Student: The target is a dUTPase from Pediococcus: MKKLLNIPKMLQSSIQLDRSIAAEKELTLNWPERIKNTLLSLDVELSEVANTSEWFKVWKEHKGKNDEGKTVRETLLVEYVDAIDFFLLFASQKQWVENVDLTSEQFKKLETSDSKLNLTDTYLAIKSMLFSSSVSNRPDNFRHAWHLYLKLGMVGFGFSPAEIEEAFYQKNKINYQRQENNY

The starting minibinder has 69 residues: MSTFEEVLEAPPDEKADVVIRFLANVRAAVEESGGGDSDALAEARELLDRMLGLLSDDQAVEVVSFMYQ

Where does it sit?

Tutor: On a mostly helical surface. All structures and outcomes here are computed, and none is measured. Residues we mention above 100 are the target's, and the rest are the binder's.

On binder helix 3, E46 forms a salt bridge with R138, R50 lies against that same arginine, D49 hydrogen-bonds to S132 and S136, and L52 rests on M129. On helix 4, D57 hydrogen-bonds to H144 and H147, and D58 pairs with K151. A60 touches H144, while V61, V64 and Y68 cover D121, L124, A125, S128 and L148.

Student: Taking that as the current lead, what does S56T/D57L/A60K do?

Tutor: Predicted affinity falls sharply, and the mutant cannot be placed reliably. Leucine cannot make D57's hydrogen bonds, and lysine may crowd H144, but their effects are not separated.

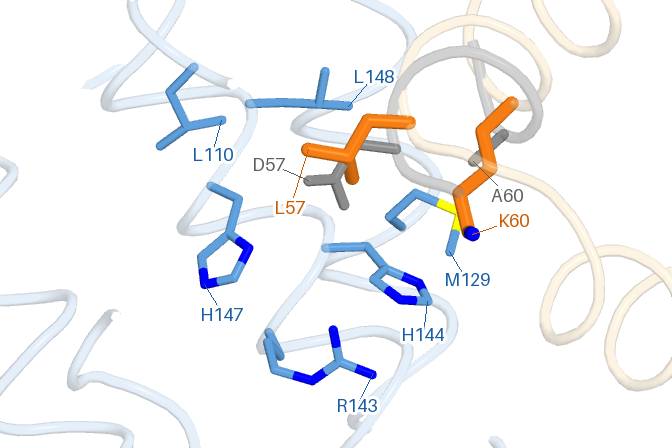
D57L/A60K near M129, H144 and H147, with old side chains gray, new ones orange and target residues blue. In every panel, a dashed line is a polar contact in that particular model; a bond that most other predictions lack is treated as absent in the text.

Student: What about A60V?

Tutor: It is predicted to bind more tightly and becomes the current lead. Alanine reaches only H144, whereas valine also meets M129. Its extra methyl groups probably fill space between the two.

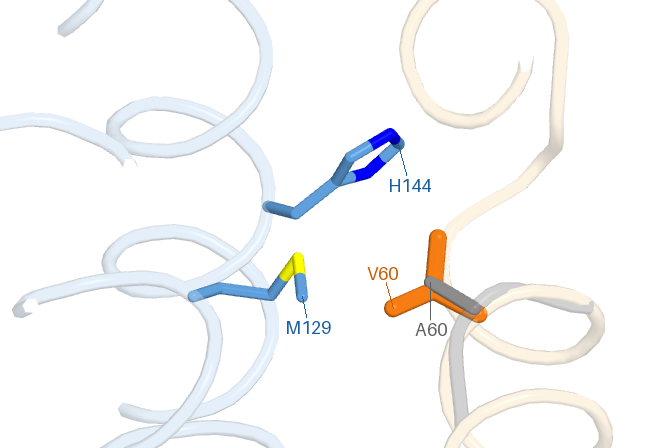
A60V with target residues M129 and H144.

Student: And E9D/E31A/S65A?

Tutor: Predicted affinity is about the same, so the current lead stays. Positions 9 and 31 make no lasting target contact, and either residue at 65 only grazes D121.

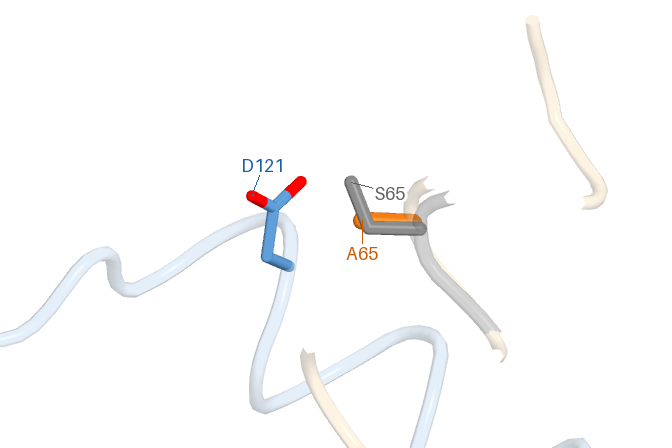
S65A beside target residue D121.

Student: How does M51L fare?

Tutor: The calculation has no real preference, and the mutation is not kept. Neither side chain engages the target. Elsewhere, D49 gains a hydrogen bond to N141 while E46 loses its salt bridge.

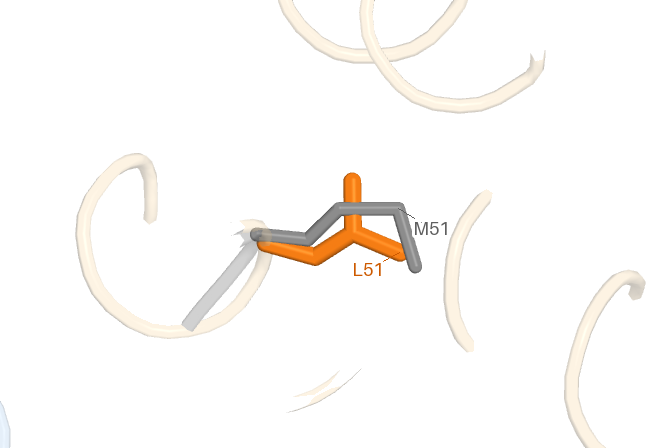
M51L, with no target residue near enough to draw.

Student: What happens with D49E/S56A/V60G?

Tutor: This mutant is predicted to bind much more weakly. Glycine gives up valine's packing against M129 and H144 and tends to loosen helices, making it a plausible cause. However, position 49 changes too: it keeps its bond to S136 but trades contact with R138 for S132 and N141. Position 56 still just brushes H144, and new hydrogen bonds from G53 and S65 evidently do not compensate.

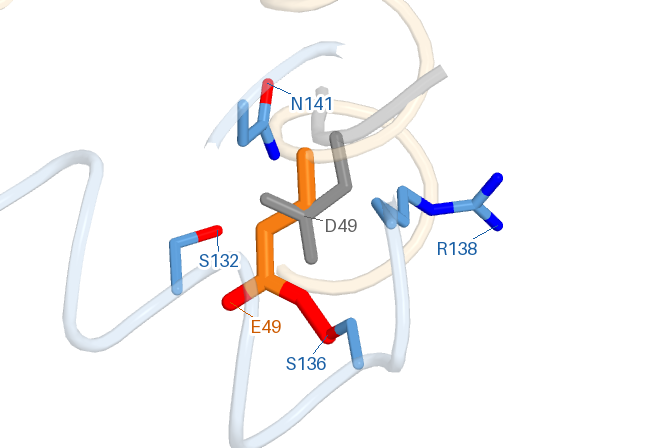
D49E among target residues S132, S136, R138 and N141.

Student: And L55Y/V61W/V64I?

Tutor: It is strongly disfavored by the calculation, with no dependable placement. In the current lead, V61 lies against D121 and L148, and V64 against A125. Tryptophan may be too bulky there, though all three side chains grow.

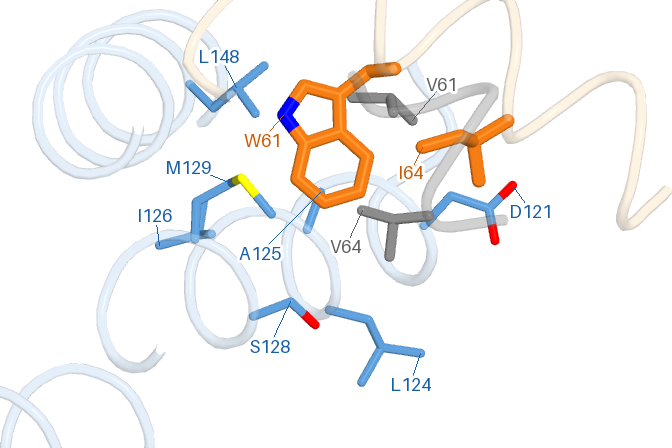
V61W/V64I overlaid on the earlier pose, near target residues D121, A125 and L148.

Student: What does S56K/D57I/D58Q give?

Tutor: Far lower predicted affinity, and an uncertain pose. It removes the carboxylates that engage H144, H147 and K151, a likely cost, although there are no trustworthy new contacts to inspect.

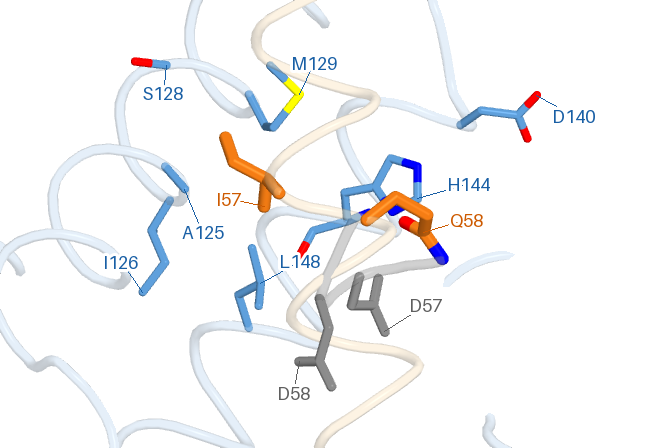
D57I/D58Q overlaid on the earlier pose, with target residues including M129, H144 and L148.

Student: How about V30A/E31K/L52Y?

Tutor: Predicted affinity rises, and all three mutations join the current lead. Tyrosine keeps leucine's contact with M129 and its backbone hydrogen bond to H144, and also reaches N141. Nearby, D49 gains contacts with S132, S136 and N141. Since positions 30 and 31 stay off the interface, tyrosine is the likeliest contributor, but it is not tested alone.

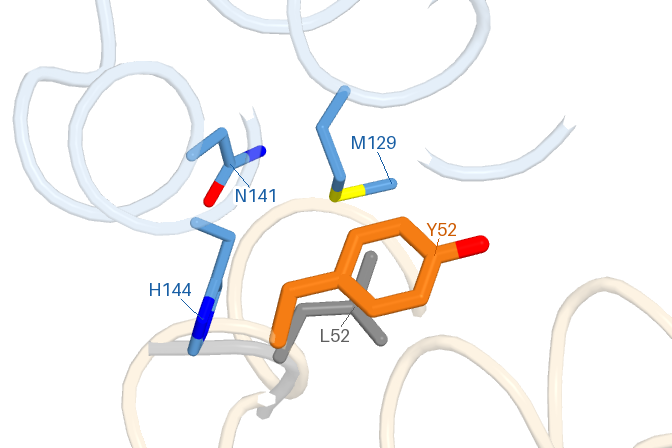
L52Y with target residues M129, N141 and H144.

Student: And R45Q/M51L/M67Q/Y68H?

Tutor: This mutant is favored by the calculation and becomes the current lead. The contacts do not explain why. Histidine rests on L124 as tyrosine does, the other three positions have no persistent target contact, and a hydrogen bond from S65 to D121 disappears.

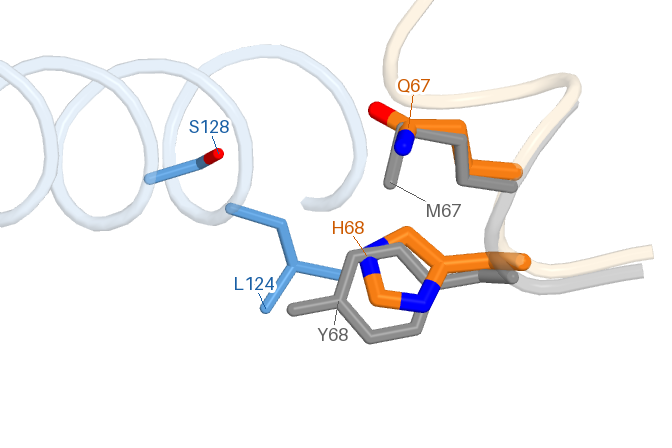
Y68H/M67Q near target residues L124 and S128.

Student: What comes of R50Q/L55H/D57Y?

Tutor: Predicted affinity drops steeply, and no convincing pose emerges. Removing R50 might ease repulsion with R138, but it also alters their packing, and tyrosine replaces the aspartate that bonds to H144 and H147. This mutant cannot apportion the loss.

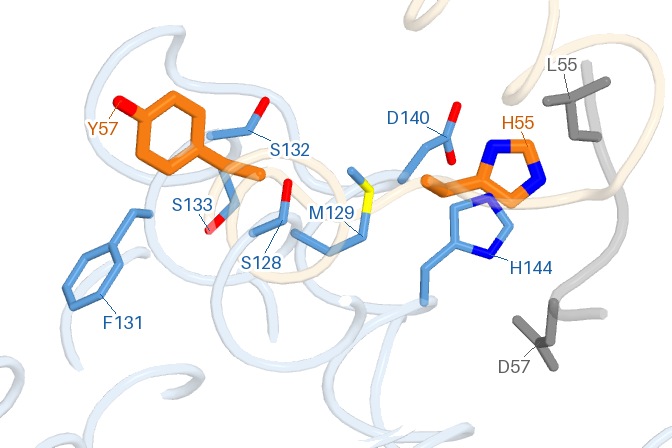
D57Y/L55H overlaid on the earlier pose, near target residues M129, S132 and H144.

Student: What about E14L?

Tutor: Predicted affinity is essentially unchanged, and the current lead stands. Position 14, on helix 2, makes no sustained target contact with either side chain.

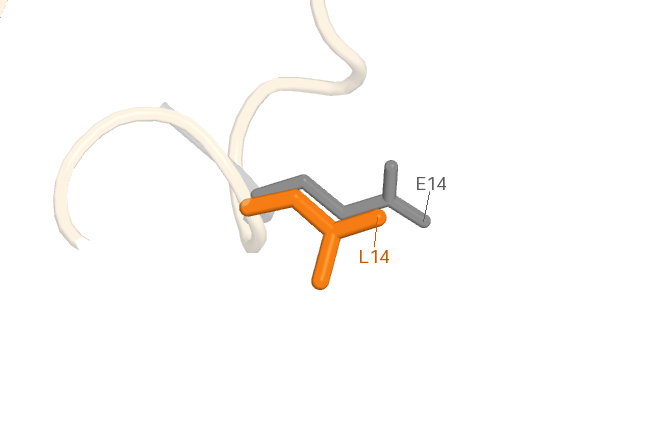
E14L, with no target residue within drawing range.

Student: And Y52L/S56D/V64I?

Tutor: It is predicted to bind more weakly. Returning to leucine loses the packing against N141, and D49 loses its packing against S136 and its backbone bond to N141. Isoleucine adds contact with M129, while D56 only skims K109 and H144. That fits a useful role for Y52, though the other mutations may contribute to the decline.

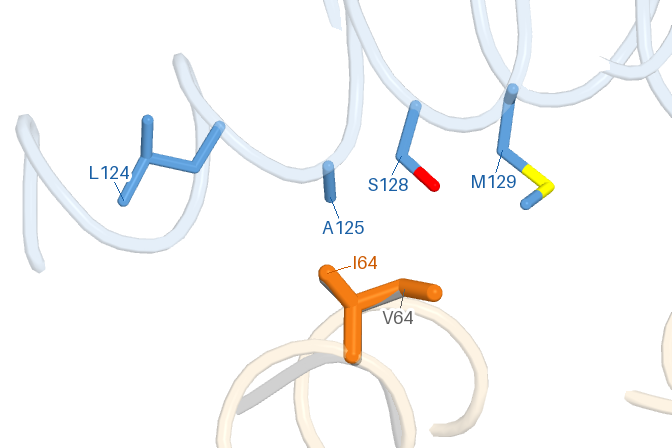
V64I among target residues L124, A125, S128 and M129.

Student: What does D57R do alone?

Tutor: Predicted affinity is far lower, with no reliable pose, and here one mutation is responsible. Aspartate bonds to both H144 and H147 while nestling against H147 and L148. A long, positive arginine probably cannot reproduce that fit, especially near K151.

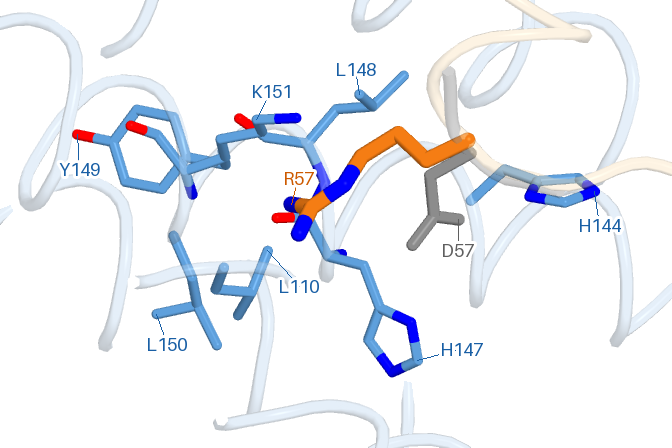
D57R overlaid on the earlier pose, near target residues H144, H147, L148 and K151.

Student: How does R50D/S56N/V60H turn out?

Tutor: The calculation heavily disfavors it and cannot settle on a placement. Histidine may be too large and polar for valine's spot between M129 and H144, but R50's contact with R138 is also at stake.

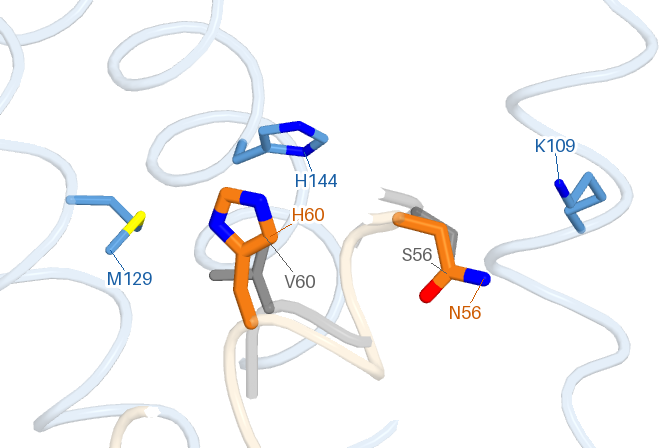
V60H/S56N with target residues K109, M129 and H144.

Student: And D57Y by itself?

Tutor: It is predicted to bind far more weakly, again without a credible pose. Leucine, isoleucine, arginine and tyrosine at 57 all accompany large losses, the latter two as single mutations. I infer that the target's histidines suit a short, negatively charged hydrogen-bond acceptor.

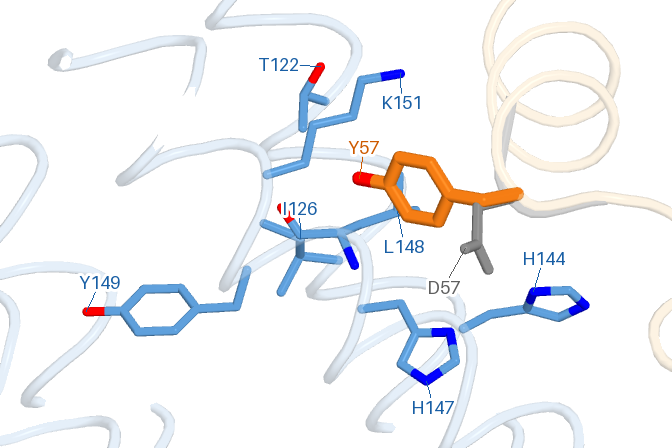
D57Y overlaid on the earlier pose, near target residues H144, H147 and L148.

Student: What about E46R/R50E/Y52I/V61L?

Tutor: Predicted affinity falls a long way. R46 loses the salt bridge to R138, and E50 scarcely reaches that arginine, so moving the negative charge does not restore the pairing. L61 keeps D121 but loses A125 and L148. I52 retains tyrosine's partners, yet D49 loses its bonds to S132 and N141 and leans on R138. Any of these changes could matter.

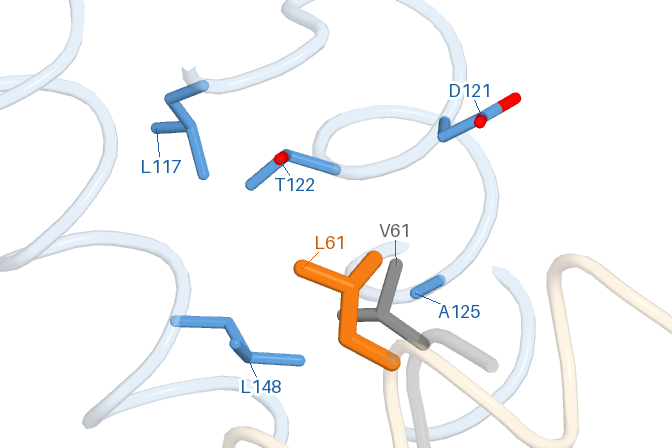
V61L near target residues D121, A125 and L148.

Student: Which design is best overall?

Tutor: The one carrying V30A/E31K/R45Q/M51L/L52Y/A60V/M67Q/Y68H. It is predicted to bind much more tightly than the start, with a confidently modelled interface.

Its sequence is: MSTFEEVLEAPPDEKADVVIRFLANVRAAAKESGGGDSDALAEAQELLDRLYGLLSDDQVVEVVSFQHQ

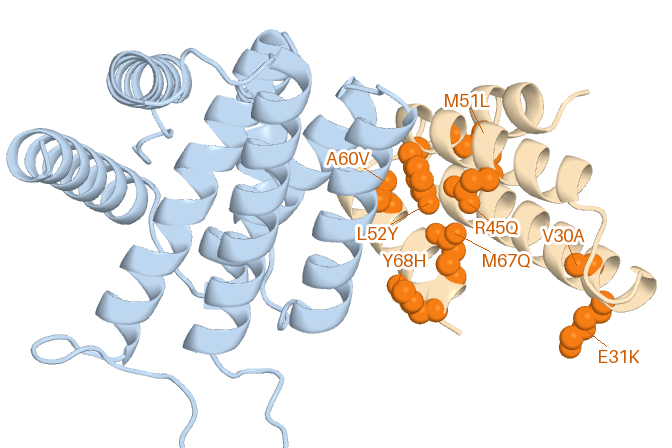
The final complex, with the target pale blue, the binder pale orange and side chains that differ from the start as orange spheres.

Student: So what does this target want from a binder?

Tutor: The predictions favor acidic side chains around a snugly packed center, presented by helices 3 and 4. The clearest preferences are aspartate at 57, facing H144 and H147, and valine at 60, against M129 and H144. With less certainty, they favor tyrosine at 52, reaching M129 and N141, and compact valines at 61 and 64. They also support keeping E46 opposite R138, D49 by S132 and S136, and D58 opposite K151, though none of these is tested alone. Either tyrosine or histidine at 68 can cover L124.

Above all, the predictions argue against a bulky, hydrophobic or positive replacement for D57. Evidence from combined mutations also cautions against glycine, lysine or histidine at 60, larger residues at 61, and swapping the charges at 46 and 50.